# Designing a nanobody against Tdi1

The target is a T6SS immunity protein Tdi1 C-terminal domain-containing protein.

Target sequence: MQEPELDFQHVLEQWSPLISGPVKPIGMSAFGDIYFLRPDGTVHVLDVLEGAVRHVAESETAFGAYMNSQEWLDANLMPEVVWQLHRRGLVRSPGQVFGFAPHPAFVGKIAPETAMVLDAVVWHSICSQLVGPNANSQA

Starting nanobody, numbered sequentially along the chain: QVQLVESGGGLVQAGDSLRLSCAASGRTFSVAAMGWFRQAPGKERERVASIRLNNGRTDYADSVKGRFTISRDNAKRTLYLQMNTLKPEDTAVYYCAARVRGQWSYWGQGTQVTVSS

Backbone model:
């Protein structure tokens, strides 16, 4: 996965204190989820829509195997949604992601017709305020 | 990938209490929130209560605040809804649901709660 032109440090700071300690970003989904390594070699994801960190893989090697699995890709990266958005002519430039309004965690569904393209920094700012550790958690 | 099975419904009198349970199994590691929804005949399904699994924060529909309590036993992967001071208006099929990446993707089959006057 090609790294976008994005200042991951700035993005991750918006979620403070959700992620503690040193981490190495290793990729970002079309929707802004950030995959990263911890010092113990485990892979985690910042789930941008839920404002939560989840364990993904025991190692970068195991993560690489998941990335070669269509079942894992379908369950985790929403490629059918990406395809629908491309059909609508939505195209991301480097540093951009697909976002949604209203926010999916508040509606309880992903509605492709509500999608838009925006800067990852902006989308993470919105999401961290709505579902992050300091948000009023009504989702 | 996630299976949800409700139990604990039944017929009760107004003012009674019931506790619903929902057993979760399967690939639950990606579940971000769980909740209880209900649907009365002729009405749309509505969210009753929800709980975020990462921090335990809860949210309730206005119609049940102060009467219903959602809770979870993490060790047993079981979600509960304690329903106190039941009213005839609470009569509905109650569903357990799980939210993954902003979407309520997994649903139980439902359990009937009937509250008579």
């Amino acid at each position: 996965m090609q790294e976008p032109e994005l200042d991951f440090q700035h993005v991750l700071e918006q979620w403070s204190p959700l992620i503690s300690g040193p981490v190495k970003p290793i990729g970002m989904s079309a929707f802004g989820d950030i995959y990263f390594l911890r010092p113990d070699g485990t892979v985690h994801v910042l789930d941008v829509l839920e404002g939560a960190v989840r364990h993904v893989a025991e190692s970068e090697t195991a993560f690489g195997a998941y990335m070669n699995s269509q079942e894992w890709l379908d369950a985790n990266l929403m490629p059918e949604v990406v395809w629908q958005l491309h059909r609508r002519g939505l195209v991301r430039s480097p540093g951009q992601v697909f976002g949604f309004a209203p926010h999916p965690a508040f509606v309880g569904k992903i509605a492709p017709e509500t999608a838009m393209v925006l800067d990852a920094v902006v989308w993470h700012s919105i999401c961290s305020q709505l579902v992050g550790p300091n948000a009023n958690s009504q989702a | 990938q996630v299976q949800l099975v409700e139990s604990g419904g039944g017929l009760v009198q107004a003012g009674d209490s019931l506790r619903l349970s929902c057993a979760a199994s399967g690939r639950t590691f990606s579940v971000a929130a769980m909740g209880w929804f209900r649907q009365a005949p002729g009405k749309e399904r509505e969210r009753v209560a929800s709980i975020r699994l990462n921090n335990g924060r809860t949210d309730y529909a206005d119609s049940v605040k102060g009467r219903f309590t959602i809770s979870r036993d993490n060790a047993k992967r079981t979600l509960y809804l304690q329903m106190n001071t039941l009213k005839p208006e609470d009569t509905a099929v109650y569903y357990c649901a799980a939210r993954v990446r902003g979407q309520w993707s997994y649903w139980g089959q439902g359990t009937q709660v009937t509250v008579s006057s």

Every structure here, and every gain, loss or lack of change, is computed rather than measured.

## CDR1 and CDR2 beside a target strand

What does F29N do in CDR1, where the binder's F29 only grazes target R54?

Result: The modelled interface improves, and this mutant becomes the running best. N29 lightly touches target R54 and H55. A small polar residue may suit this polar edge, though such faint contacts explain little.

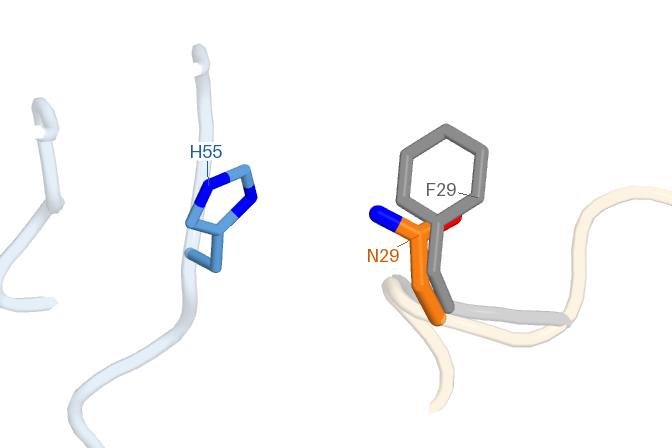
F29N beside target H55, with the old side chain gray, the new one orange and target residues blue. The close-ups each come from a single predicted structure, whose polar contacts are dashed; the text follows the consensus of the predictions, so the two can differ.

Binder N54 in CDR2 rests against target A52. How does N54S fare?

Result: It is computed to be unfavorable, so N54 stays. S54 hardly reaches target A52, while binder R57 gains contact with target Q138. Serine is probably too small to maintain the packing.

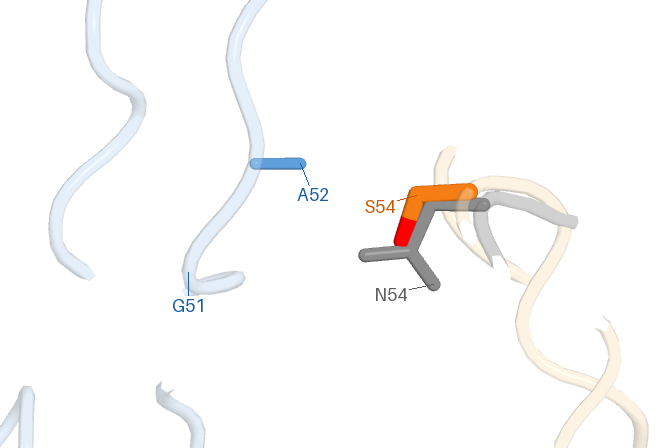
N54S near target G51 and A52.

## CDR3 and the neighboring loops

Binder R101 in CDR3 hydrogen-bonds to the backbone of target A75 but lies near the similarly charged target R54. What follows from R101M?

Result: The substitution is predicted to be very damaging and is dropped. The nanobody cannot be placed reliably, which suggests that arginine's polar contact outweighs any repulsion.

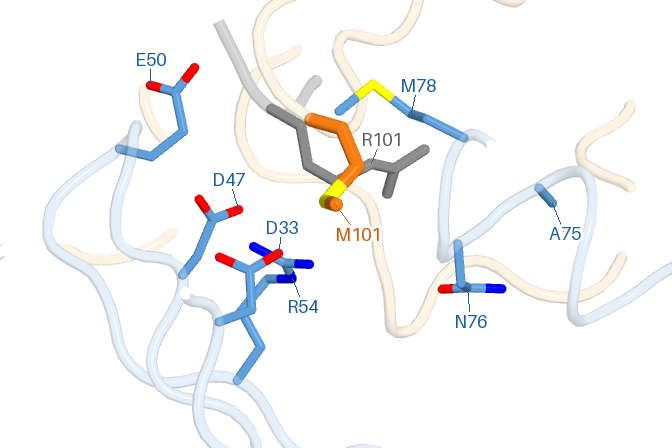
R101M among target D33, R54, A75 and N76.

What about R101W, which puts a large aromatic ring at the same contact with target A75?

Result: The modelled interface deteriorates sharply, and R101 remains. No dependable binding arrangement emerges. Tryptophan presumably cannot reproduce arginine's flexible reach and charged tip.

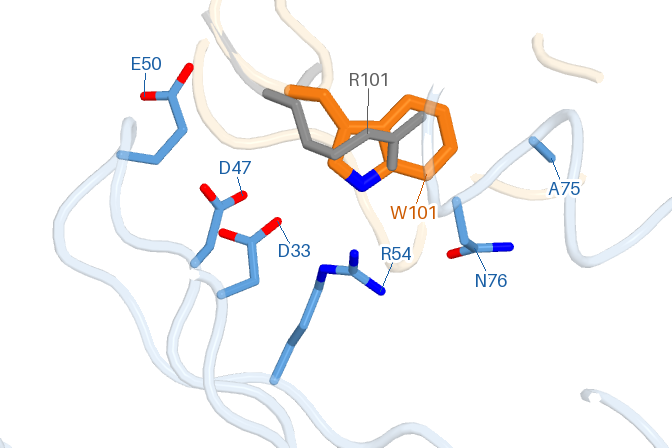
R101W laid onto the earlier pose, near target R54, A75 and N76.

Binder A32 touches target E50, while binder Q103 lies against target K109 and I110 and hydrogen-bonds to the latter's backbone. What is the effect of A32S+Q103R?

Result: The pair is predicted to be very harmful and is discarded. The binding geometry becomes uncertain. Arginine might be repelled by target K109, but neither substitution is tested alone.

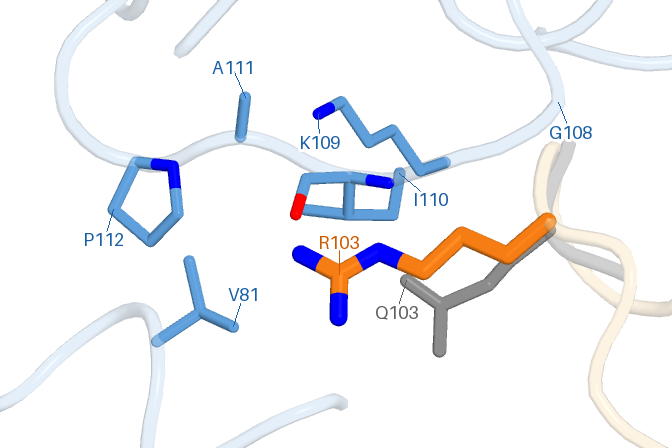
Q103R laid onto the earlier pose, beside target K109 and I110.

In CDR2, binder R57 hydrogen-bonds to the backbone of target S137, and binder D59 meets target Q138. How does R57S+D59H compare with the running best?

Result: It is computed to be highly unfavorable and is not kept. Without a credible model of the complex, the contacts cannot show which substitution is responsible.

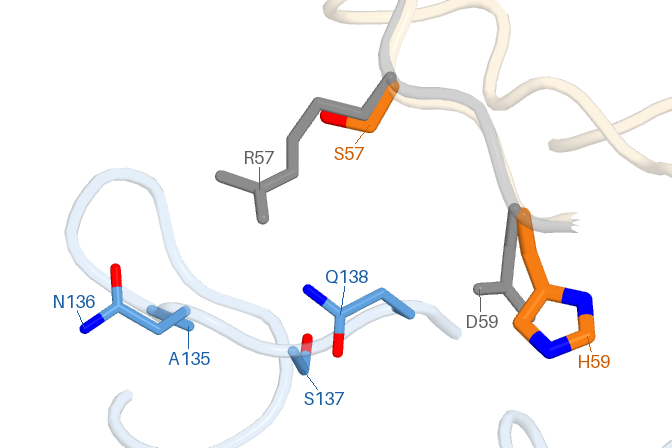
R57S+D59H laid onto the earlier pose, along target A135 to Q138.

Binder G102 uses its backbone to hydrogen-bond with target E50 and the backbone of target K109. What happens with G102F?

Result: The modelled interface deteriorates greatly, so glycine stays. F102 presses against target L49, E50, P104 and A105, keeping the E50 bond but not the K109 bond. Binder R52 and R99 lose their bonds to target V131 and A105, and binder D59 leaves target Q138. The ring appears to push the nanobody out of position.

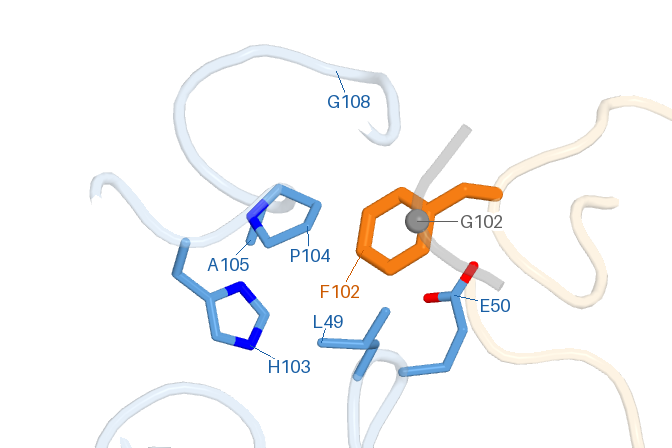
G102F among target L49, E50, P104 and A105.

And G102I+Q103F, which changes both the glycine bonded to target E50 and K109 and the glutamine bonded to target I110?

Result: This mutant is predicted to be severely damaging and is set aside. Its position on the target is unresolved. Crowding by isoleucine and loss of glutamine's polar group are both plausible causes.

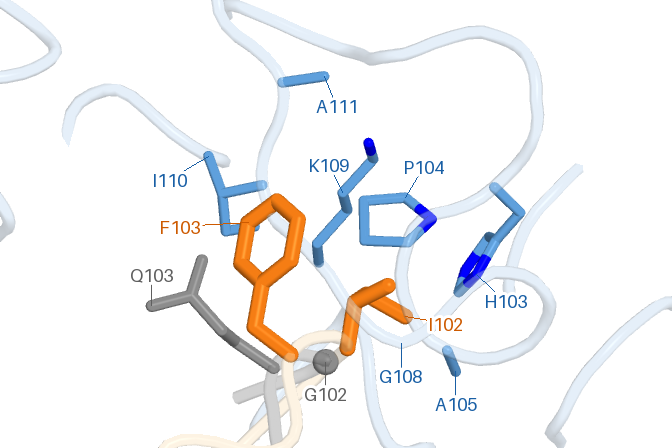
G102I+Q103F laid onto the earlier pose, near target A105, K109 and I110.

## CDR2 and the target's C-terminal tail

Binder D59 sits against target Q138. What does D59W bring?

Result: The substitution is predicted to be advantageous and joins F29N in the running best. W59 still contacts target Q138, and its broad ring likely offers more packing surface than aspartate does.

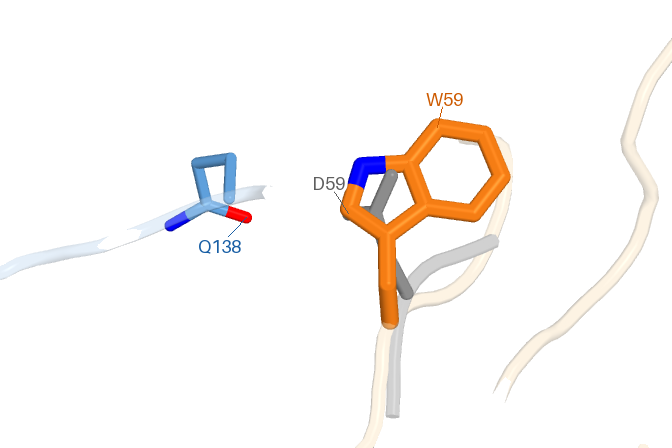
D59W beside target Q138.

## CDR3 around target E50

With W59 in place, binder R101 bonds to the backbone of target A75 and also touches target N76. How does R101M behave here?

Result: It is again computed to be highly unfavorable and is rejected. The model finds no trustworthy placement, so W59 apparently cannot compensate for the missing arginine.

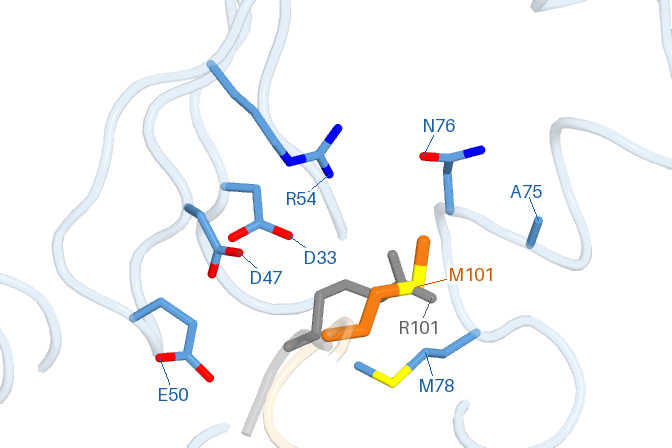
R101M laid onto the earlier pose, near target R54, A75 and N76.

Binder N29 skims target R54 and H55, and binder G102 bonds to target E50 and K109. What comes of N29Y+G102L?

Result: The modelled interface deteriorates markedly, and neither substitution is kept. Y29 meets target H55, and L102 contacts target L49, E50, P104, A105 and I110 but lacks the K109 bond. Binder R52 gains a salt bridge to target E50 while losing its bond to target V131, and binder N54 leaves target A52. The resemblance to G102F points to leucine, although the pair does not isolate it.

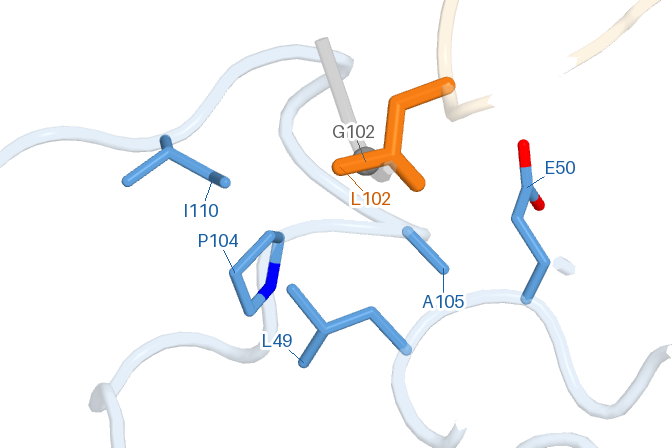
G102L among target L49, E50, P104, A105 and I110.

Binder R101 engages target A75 and N76, and binder Q103 engages target K109 and I110. What does R101K+Q103D do?

Result: The combination is predicted to be harmful, leaving the running best unchanged. K101 forms a salt bridge with target D33 and bonds to the backbone of target N76 instead of A75. D103 touches target K109 but has no bond to I110. The new salt bridge may not repay the loss of the original bonds.

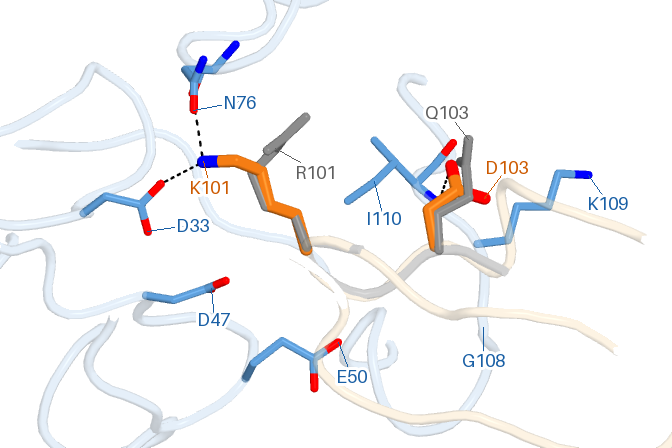
R101K+Q103D near target D33, N76, K109 and I110.

Binder G102 still bonds to target E50 and K109. How does G102F fare alongside W59?

Result: It is predicted to be very damaging and is dropped again. The ring makes extensive contact, including target H103 and I110, and binder R101 gains a salt bridge to target D33. However, the K109 bond disappears, as do the bonds from binder R57 and R99 to target A135 and A105. Added packing again seems to displace the surrounding contacts.

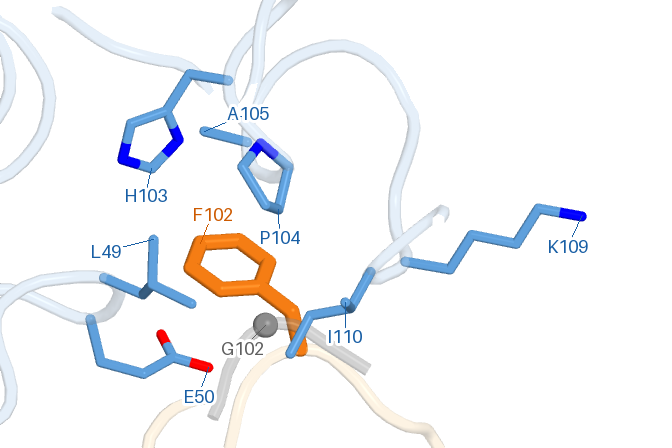
G102F among target L49, E50, H103, A105 and I110.

## CDR2 between strand and tail

Binder N54 now touches target A52 and bonds to the backbone of target G51, while binder R57 bonds to the backbone of target A135. What is the effect of N54V+R57G?

Result: The pair is predicted to be helpful, and both substitutions enter the running best. V54 keeps the A52 contact, G57 just brushes target S137, and both hydrogen bonds vanish, as does binder R101's contact with target N76. Valine may suit the nonpolar alanine, or glycine may relax the loop, but neither can be credited alone.

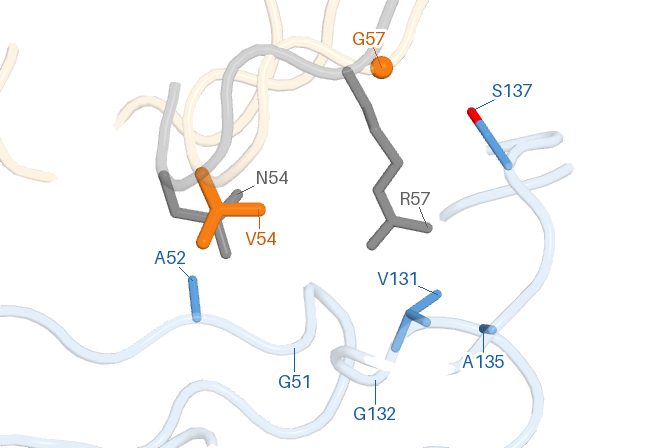
N54V+R57G near target G51, A52, A135 and S137.

Binder R52 hydrogen-bonds to the backbones of target E50 and V131, whereas binder G57 scarcely meets target S137. What about R52H+G57F?

Result: This mutant is computed to be strongly unfavorable and is discarded. No reliable complex is predicted. Histidine may be too short to span both backbone sites, or phenylalanine may crowd the target's tail.

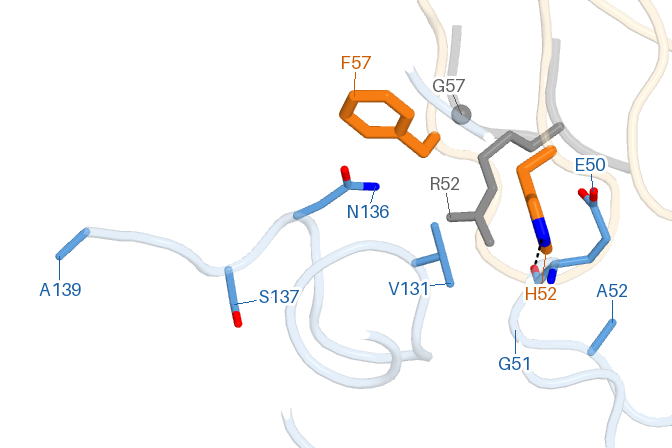
R52H+G57F laid onto the earlier pose, near target E50, V131 and S137.

## CDR3 beside a target helix

Binder R101 retains its bond to target A75, close to the positive target R54. What happens with R101Y?

Result: The modelled interface deteriorates steeply, so arginine stays. Y101 hydrogen-bonds to target R54 and N76 but not to A75. These new bonds seem a poor exchange for arginine's charge and backbone contact.

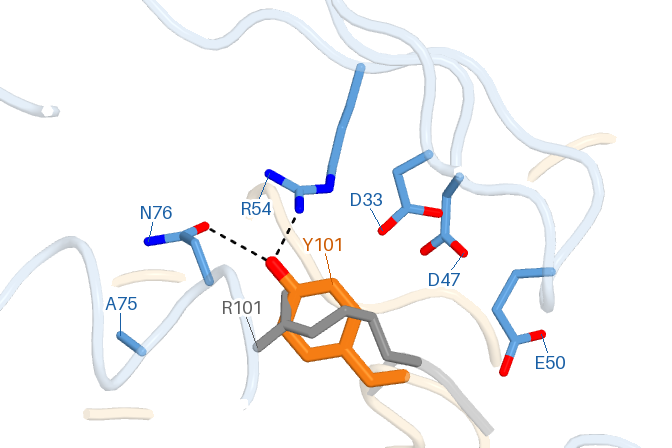
R101Y among target R54, A75 and N76.

Binder V100 makes only slight contact with target E50, and binder R101 bonds to target A75. How does V100H+R101K turn out?

Result: It is predicted to be very harmful and is not adopted. H100 takes over the A75 bond, while K101 forms a salt bridge with target D33 and touches target N76. Positive charge alone may be insufficient at binder position 101, though lysine is never tested by itself.

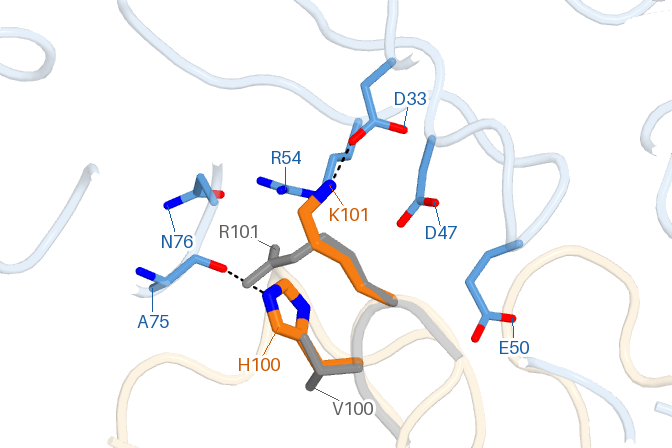
V100H+R101K near target D33, E50, A75 and N76.

## The whole interface

The overall best design carries F29N+N54V+R57G+D59W. Its modelled interface improves greatly on the starting one and is predicted with confidence.

Final sequence: QVQLVESGGGLVQAGDSLRLSCAASGRTNSVAAMGWFRQAPGKERERVASIRLVNGGTWYADSVKGRFTISRDNAKRTLYLQMNTLKPEDTAVYYCAARVRGQWSYWGQGTQVTVSS

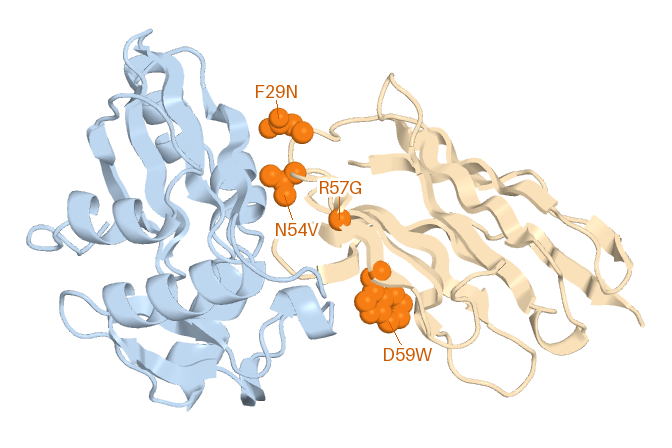
The final complex, with the target pale blue, the binder pale orange and side chains that differ from the start as orange spheres.

The predictions favor keeping the binder's polar core, much of which grips the target's backbone. Binder R52 bonds to target E50 and V131. Binder R99 forms a salt bridge with target E50 and bonds to A105, and binder W104 pairs with target G108, although neither of these two binder residues is varied. The clearest preferences are for arginine at binder position 101, despite the nearby positive charge, and glycine at 102. Glutamine at 103 also appears preferred, judging only from paired substitutions.

The predicted gains lie around that core: a small polar asparagine at binder position 29, a broad tryptophan at 59, and valine at 54 together with glycine at 57. The predictions argue against serine at 54, uncharged replacements at 101 and bulky side chains at 102, where extra contacts come at the expense of existing hydrogen bonds.